# A nanobody against a Herbaspirillum monooxygenase

The surface covered by the nanobody consisted of a helical stretch, several neighboring strands and the loops around them, all belonging to an antibiotic biosynthesis monooxygenase from an unclassified Herbaspirillum. Nothing was measured at the bench: every structure and outcome described here was computed.

Target sequence: MQKILISYSTRPERADENADLIRDVFDELRKTAPEGLRYMALRAANGQFFHFLQAPEGVEPFAQSEAFASFQWDIRTRLLAPAQRLDVTVVGSYGMTDDDS

Starting nanobody: QVQLVESGGGLVQAGGSLRLSCAASGSTVSKYDVGWYRQAPGKQRELVAVINRGGSIFYADSVEGRSTISSDNAKNTVYLQLSSLKPEDTAVYYCNADKNGILSMRPDDDYWGQGTQVTVSS

Predicted starting complex, target first:
Amino acid sequence: MQKILISYSTRPERADENADLIRDVFDELRKTAPEGLRYMALRAANGQFFHFLQAPEGVEPFAQSEAFASFQWDIRTRLLAPAQRLDVTVVGSYGMTDDDS
Amino acid sequence: QVQLVESGGGLVQAGGSLRLSCAASGSTVSKYDVGWYRQAPGKQRELVAVINRGGSIFYADSVEGRSTISSDNAKNTVYLQLSSLKPEDTAVYYCNADKNGILSMRPDDDYWGQGTQVTVSS
């Protein structure tokens, strides 16, 4: 299992659009239910977004995702600077599956 | 491995034009989303223009109407034509090639060139 954290800040006027596109990705995931993917997306009040993903090695979880293609289509125009990507290890986790409201 | 070399920068007077080139080697440029970014001293690197693998083109608001991005796959090169240049366009311009997209699980390779300086004098 590989784990990554992606972070970026959007232009303020593009933040709601970015979040809506992400919600469409999650709506699609609830229907397709891909095996082995764990994914959480977060939006901070200052327009910063974080994506935490876990997937099996060598698997690209969004390769056939129409919603993700729409999210990614013009994302570079929404960002203030290039996104940062980190490979991560989990130091601890508590109650994360129950935070979905 | 992809290597990117920018060229075409220089000193130009306000209102002038420059054509920047990003020559790629080690792979074909058509396999990547290719973007031009710029960075002025003390500022973050910002998008100027991008051409995606499918040929879709996007421009930053700050250069829309004053720039044209294009590719020549036979020469394995992406171009950025800048016109109506202003002193605020002064920056180092970087080419970027990205294959896997923002949420790819592969530890991938943002390929960046070393940059070419553009200086616009008033």

Residues are numbered sequentially along each chain, without an antibody numbering scheme. Target residues are marked as such, and all others belong to the binder. Each trial made one swap in the parent sequence, meaning the best design up to that point.

## CDR3 between the strands and the helix

In trial 1, R106->V made predicted affinity fall sharply. R106 had used its backbone to hydrogen bond with target E60, whereas the variant could not be placed with confidence. Valine has the same backbone groups, so that contact alone did not explain the loss.

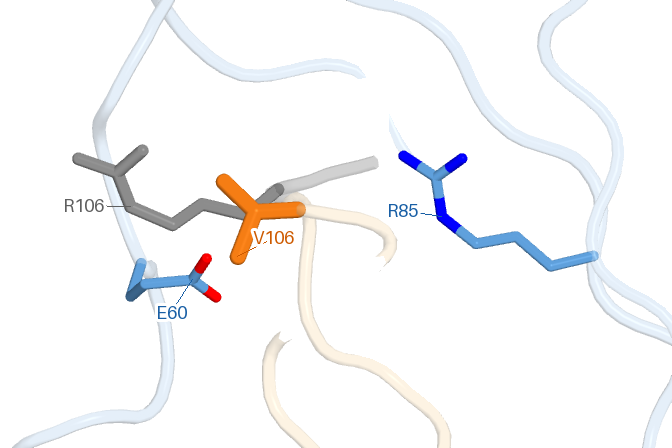
R106->V near target E60 and R85, with the old side chain in gray, the new one in orange and target residues in blue. These views use one predicted model apiece and draw its polar contacts as dashes; a bond that most other predictions lack is treated as absent in the text.

Trial 2, I102->L, scored about level with the parent sequence, and isoleucine stayed. I102 had lain against target I6, Y8, F68, I75 and A83, with a backbone hydrogen bond to target Q72. Leucine kept most of this, trading target F68 and A83 for F71. The largely hydrophobic site apparently accepted either isomer.

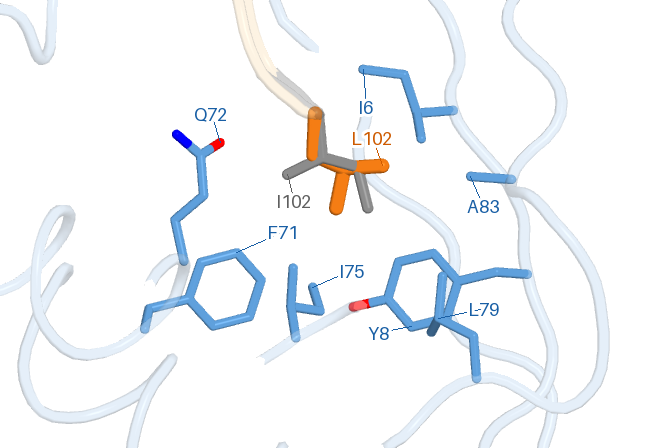
I102->L among target I6, Y8, F71, Q72 and I75.

With I102->H in trial 3, computed binding went down steeply. No reliable pose emerged to compare with the packing of isoleucine. A flat, polar imidazole ring was probably a poor match for surroundings such as target I6 and I75.

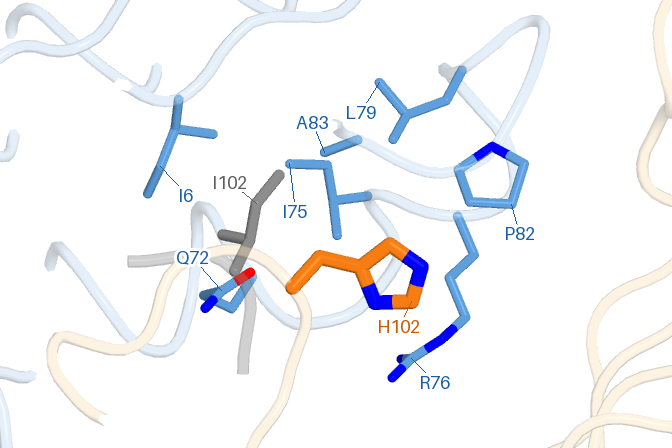
I102->H near target I6, Q72, I75 and R76.

Trial 4 made the swap M105->H, which scored far below the parent sequence. M105 had rested on target Q2, I4, A55 and P61, while its backbone hydrogen bonded to target Q2, E60 and R85. The variant's position was uncertain, but a rigid ring may have been unable to follow a surface that flexible, nonpolar methionine could fit.

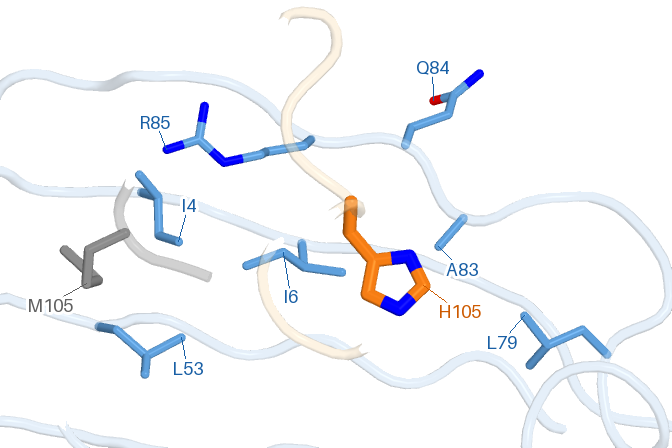
M105->H, with the variant laid onto the earlier design's pose, near target I4, I6, L53 and R85.

D108->A, in trial 5, left predicted affinity essentially unchanged and was not kept. The aspartate had no consistent contact with the target, and alanine only grazed target R85. The carboxylate therefore seemed to contribute little in this design.

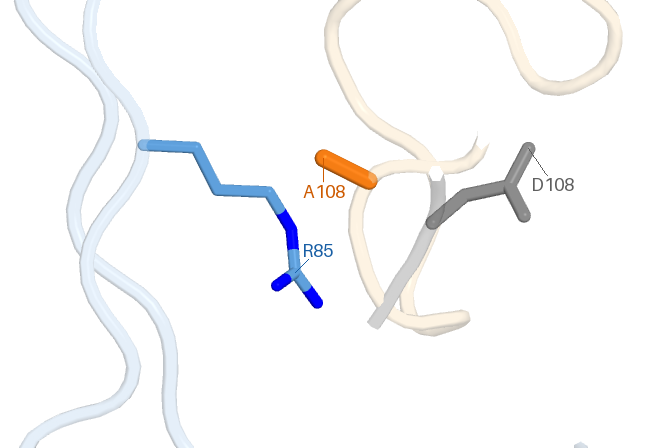
D108->A beside target R85.

Computed binding went down with S104->F in trial 6. Serine had formed a hydrogen bond to target E60 and, through its backbone, another to target R85. Phenylalanine merely brushed that arginine, and the nanobody sat in a different pose. The ring had no hydroxyl to offer and may have been too bulky for the original arrangement.

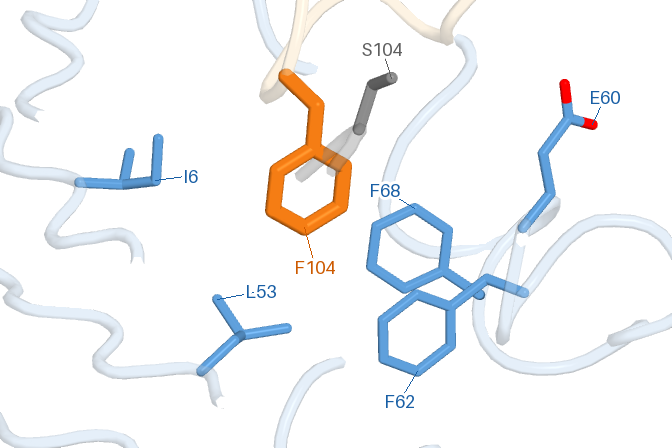
S104->F near target I6, L53, E60, F62 and F68.

## CDR1 and the helical face

Trial 7 introduced D33->R, and predicted affinity fell a long way. D33 had lain against target R76 in the helix and formed a salt bridge with it. The variant gave no dependable pose. Reversing the charge presumably turned an attraction into a repulsion between arginines.

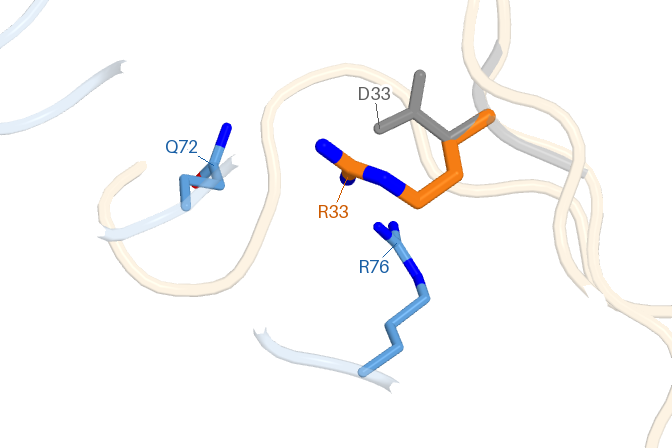
D33->R, with the variant laid onto the earlier design's pose, near target Q72 and R76.

The swap in trial 8, D33->M, scored below the parent sequence. Methionine settled against target Q72 and W73, and the salt bridge was gone. N100 gained contact with target E60, but Y37, Q44 and V50 left target P82, A81 and R76, respectively. Together, the swaps at position 33 suggested an order of preference opposite target R76: negative, then neutral, then positive.

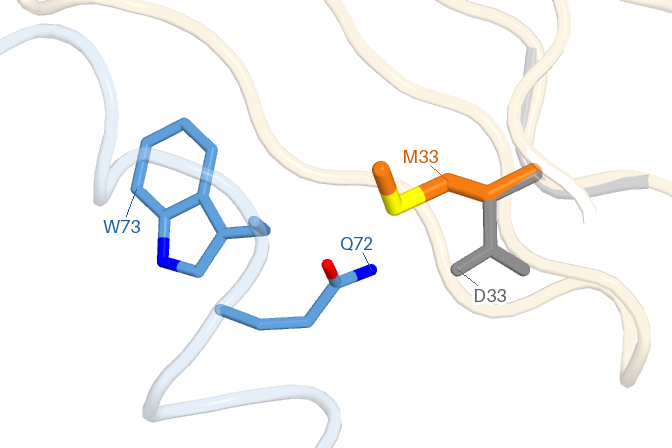
D33->M, with the old binder laid onto the new pose, beside target Q72 and W73.

## The middle of CDR3

In trial 9, L103->V raised predicted affinity, and the variant became the parent sequence. Leucine had contacted target I6, Y39, H51, L53, F62 and F68. Valine gave up target Y39 and F62, but reached target F71 and made a backbone hydrogen bond to target Q72. Its neighbor I102 exchanged target Y8, F68 and A83 for R76, and D108 came to rest on target R85. The shorter side chain probably let the loop seat differently while keeping a hydrophobic anchor.

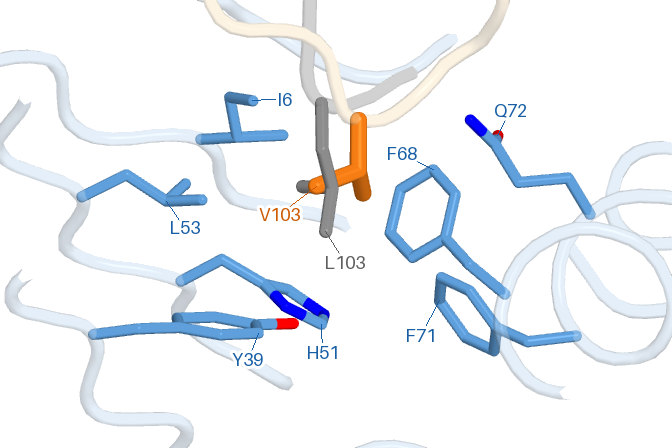
L103->V among target I6, Y39, H51, L53, F68, F71 and Q72.

G101->Y sent computed binding down in trial 10. Glycine had only skimmed target Q72 and R76, whereas tyrosine lay against target F68, A69 and Q72. However, Q44 lost target A81, L47 lost target R76 and T77, and R53 came close to the like charge of target R76. The ring's new contacts appeared to come at the expense of the framework's fit.

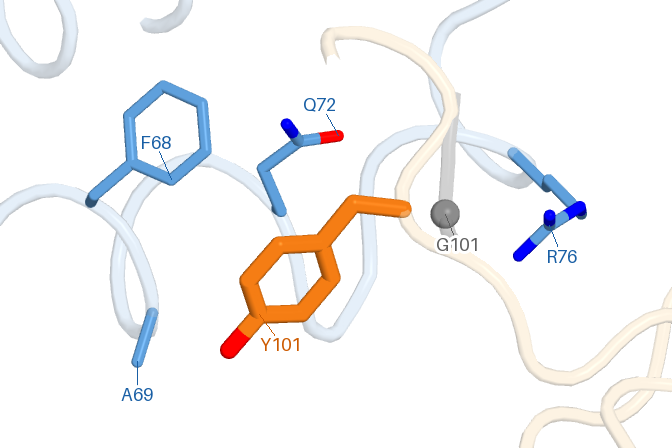
G101->Y near target F68, A69, Q72 and R76.

## The flanks of the site in CDR3 and CDR2

Trial 11, D108->Y, scored well below the parent sequence. Tyrosine leaned on target R85 as aspartate had, and R45 gained contact with target P82. These contacts did not account for so large a drop. Removing a negative charge near an arginine might have mattered, although alanine had been tolerated in the starting design, which made bulk a likelier cause.

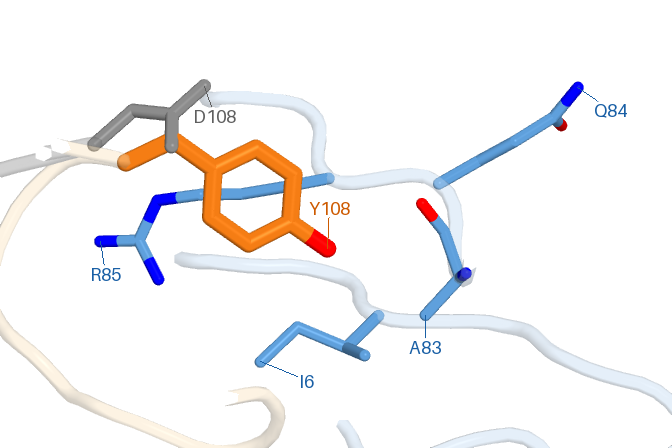
D108->Y near target I6, A83, Q84 and R85.

Predicted affinity fell in trial 12, which tested F58->Y in CDR2. Phenylalanine had covered target W73, D74 and T77 on the helix, and tyrosine no longer reached the tryptophan. D33 also lost its packing against target R76, and D108 its packing against target R85. The added hydroxyl may have moved the ring away from its aromatic partner.

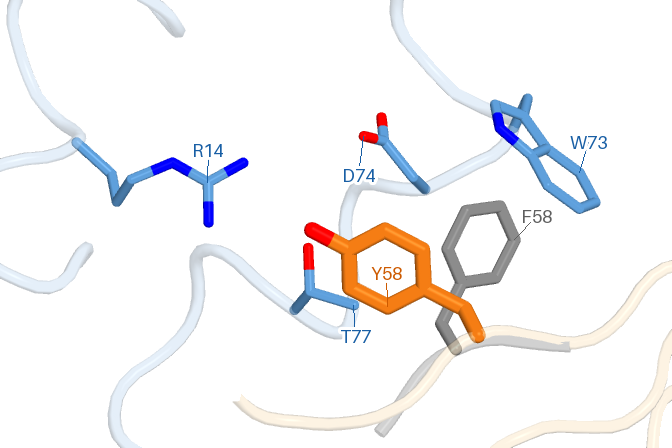
F58->Y near target R14, W73, D74 and T77.

## The helix and the segment after it

For I102->E in trial 13, computed binding went down heavily. Glutamate retained isoleucine's contacts with target Q72, I75 and R76. It added packing against target L79 and A83, a hydrogen bond to the latter's backbone and a salt bridge with target R76. Meanwhile, D33 lost its own salt bridge to that arginine, and Q44 left target A81. The new charge seemed to compete with an existing pair, and burying it among nonpolar groups was probably costly too.

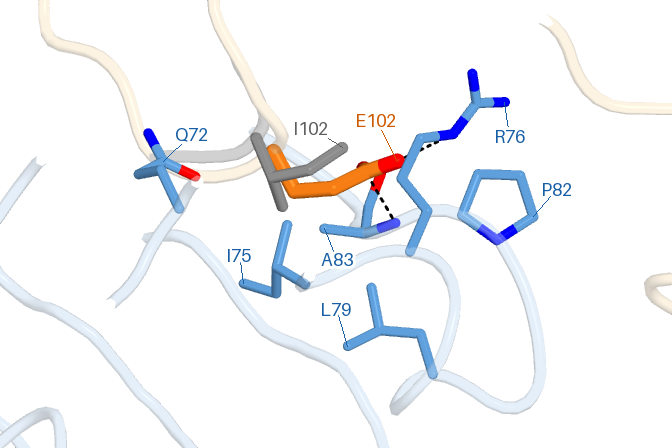
I102->E among target Q72, I75, R76, L79 and A83.

Trial 14 tested D108->F and brought a large fall in predicted affinity. Where aspartate had touched only target R85, the ring spread over target A83 and Q84 as well. Elsewhere, D33, Q44 and L47 lost packing against target R76, A81 and T77, respectively. Taken with the alanine and tyrosine results, this suggested that the position tolerated small side chains but not aromatic rings.

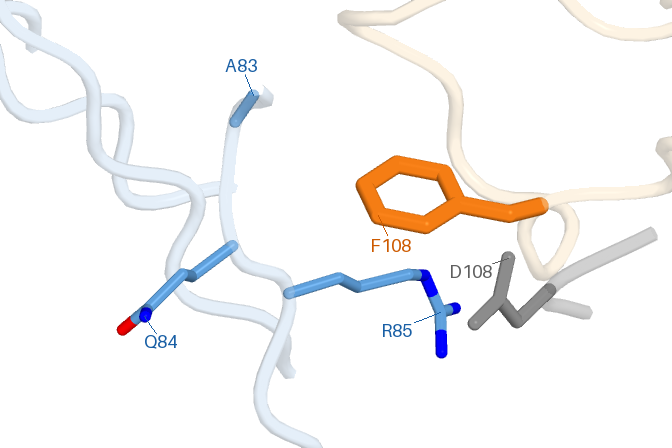
D108->F beside target A83, Q84 and R85.

I102->S scored below the parent sequence in trial 15. Serine preserved the backbone bond to target Q72 and the contact with target I75, but no longer lay against target R76. D33 also lost packing there, and V103 parted from target L53. A small polar group probably supplied too little hydrophobic surface.

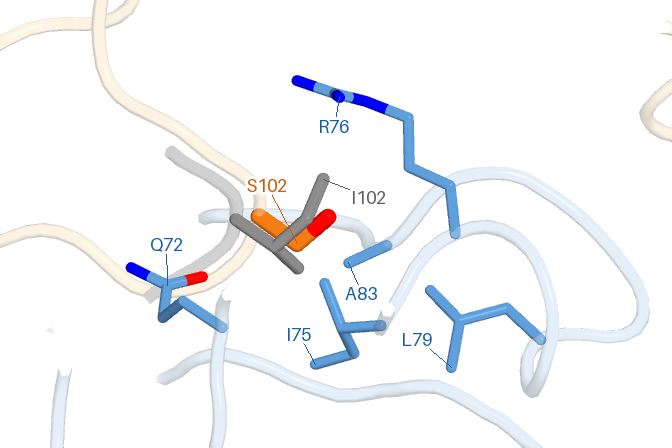
I102->S near target Q72, I75, R76, L79 and A83.

## Along the strands

With P107->I in trial 16, computed binding went up, and the swap joined V103 in the parent sequence. Proline had scarcely met target R85, while isoleucine lay across target I4, R85, L86 and D87. D98 and D110 now formed salt bridges with target R85, and the G101 backbone hydrogen bonded to it in place of the S104 backbone. V103 left target L53, and N52 lost a hydrogen bond to the backbone of target W73. Both the added nonpolar surface and release from proline's backbone constraint could have helped.

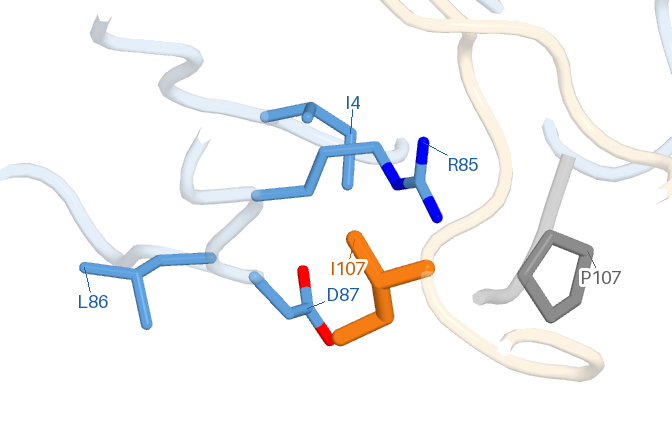
P107->I beside target I4, R85, L86 and D87.

## Either side of the helix

Trial 17 made the swap F58->W, and predicted affinity fell. Of phenylalanine's partners, target W73, D74 and T77, tryptophan kept only the threonine. S56 also lost target W73, while D33 and L47 lost packing against target R76 and T77, respectively. As with tyrosine, a larger side chain appeared to disturb the fit along the helix.

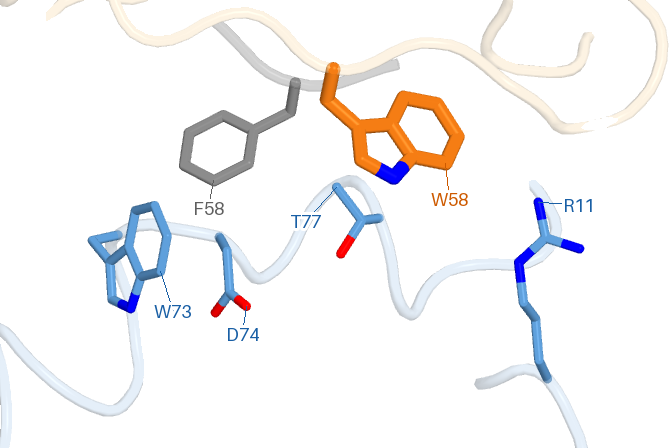
F58->W near target R11, W73, D74 and T77.

In trial 18, S104->D scored far below the parent sequence. By now serine lay only loosely near target I4, I6 and L53, and aspartate just grazed the two isoleucines. V103 regained target L53, but D110 lost its salt bridge with target R85. A charge beside nonpolar strand residues was probably unfavorable. Given the phenylalanine result too, the position seemed to suit something small and neutral.

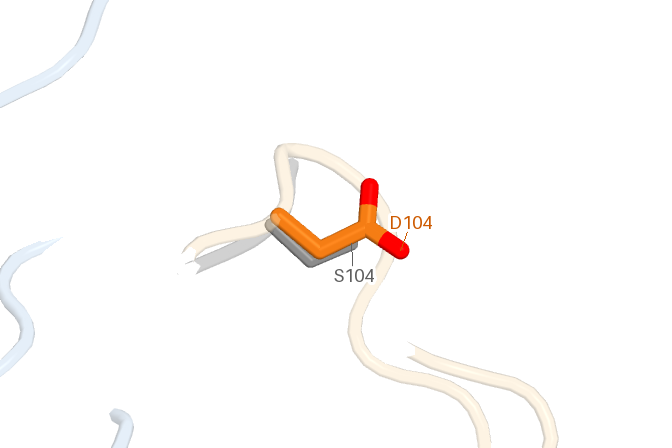
S104->D, with no target residue close enough to be drawn.

Predicted affinity rose with I102->V in trial 19, and the swap was kept. Valine retained isoleucine's packing against target I75 and R76 and its backbone bond to target Q72. It added contact with target L79 and a backbone hydrogen bond to target R85. Removing a methyl group may have let the loop sit closer without giving up the nonpolar character that histidine, glutamate and serine lacked.

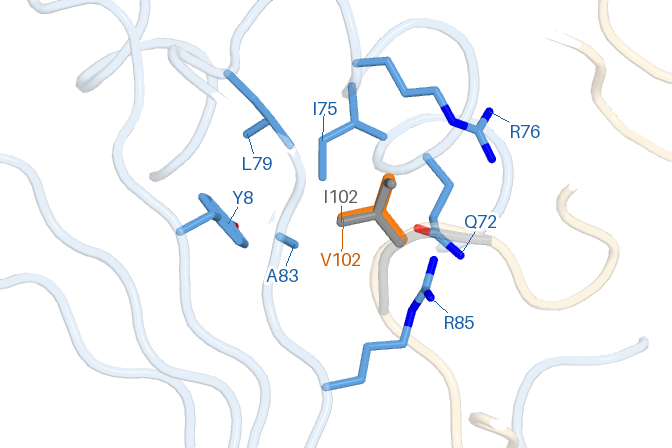
I102->V among target Q72, I75, R76, L79 and R85.

## What the target wants from a binder

The best design combined L103->V, P107->I and I102->V. It scored far above the starting nanobody in computed binding, and its interface was predicted with confidence.

Final nanobody: QVQLVESGGGLVQAGGSLRLSCAASGSTVSKYDVGWYRQAPGKQRELVAVINRGGSIFYADSVEGRSTISSDNAKNTVYLQLSSLKPEDTAVYYCNADKNGVVSMRIDDDYWGQGTQVTVSS

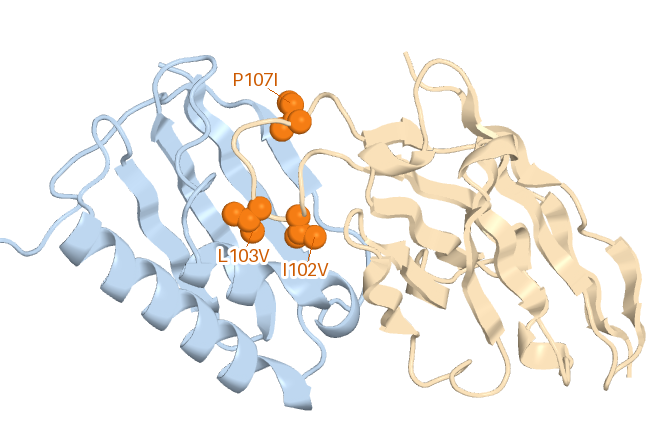
The final complex, with the target in pale blue, the binder in pale orange and side chains that differ from the start as orange spheres.

The predictions favored nonpolar, non-aromatic side chains at the CDR3 packing positions. Compact valines suited 102, against target I75, R76 and L79, and 103, against target I6, H51, F68 and F71. Their backbones both hydrogen bonded to target Q72. Flexible M105 and branched I107 covered the strands around target I4.

Around that core, acidic residues met the target's arginines: D33 and D98 paired with target R76, and D98 and D110 with target R85. Phenylalanine was the best ring tested at 58, opposite target W73. Framework residues Y37, Q44, L47 and W112 completed the modelled interface, although none was varied.

The predictions argued against polar or charged groups at 102, histidine at 105, valine at 106, an acid at 104 and losing the acid at 33. They also disfavored aromatic rings at 101, 104 and 108. Extra contacts at a swapped position tended to accompany lower predicted affinity when established ones along the target's helix were lost.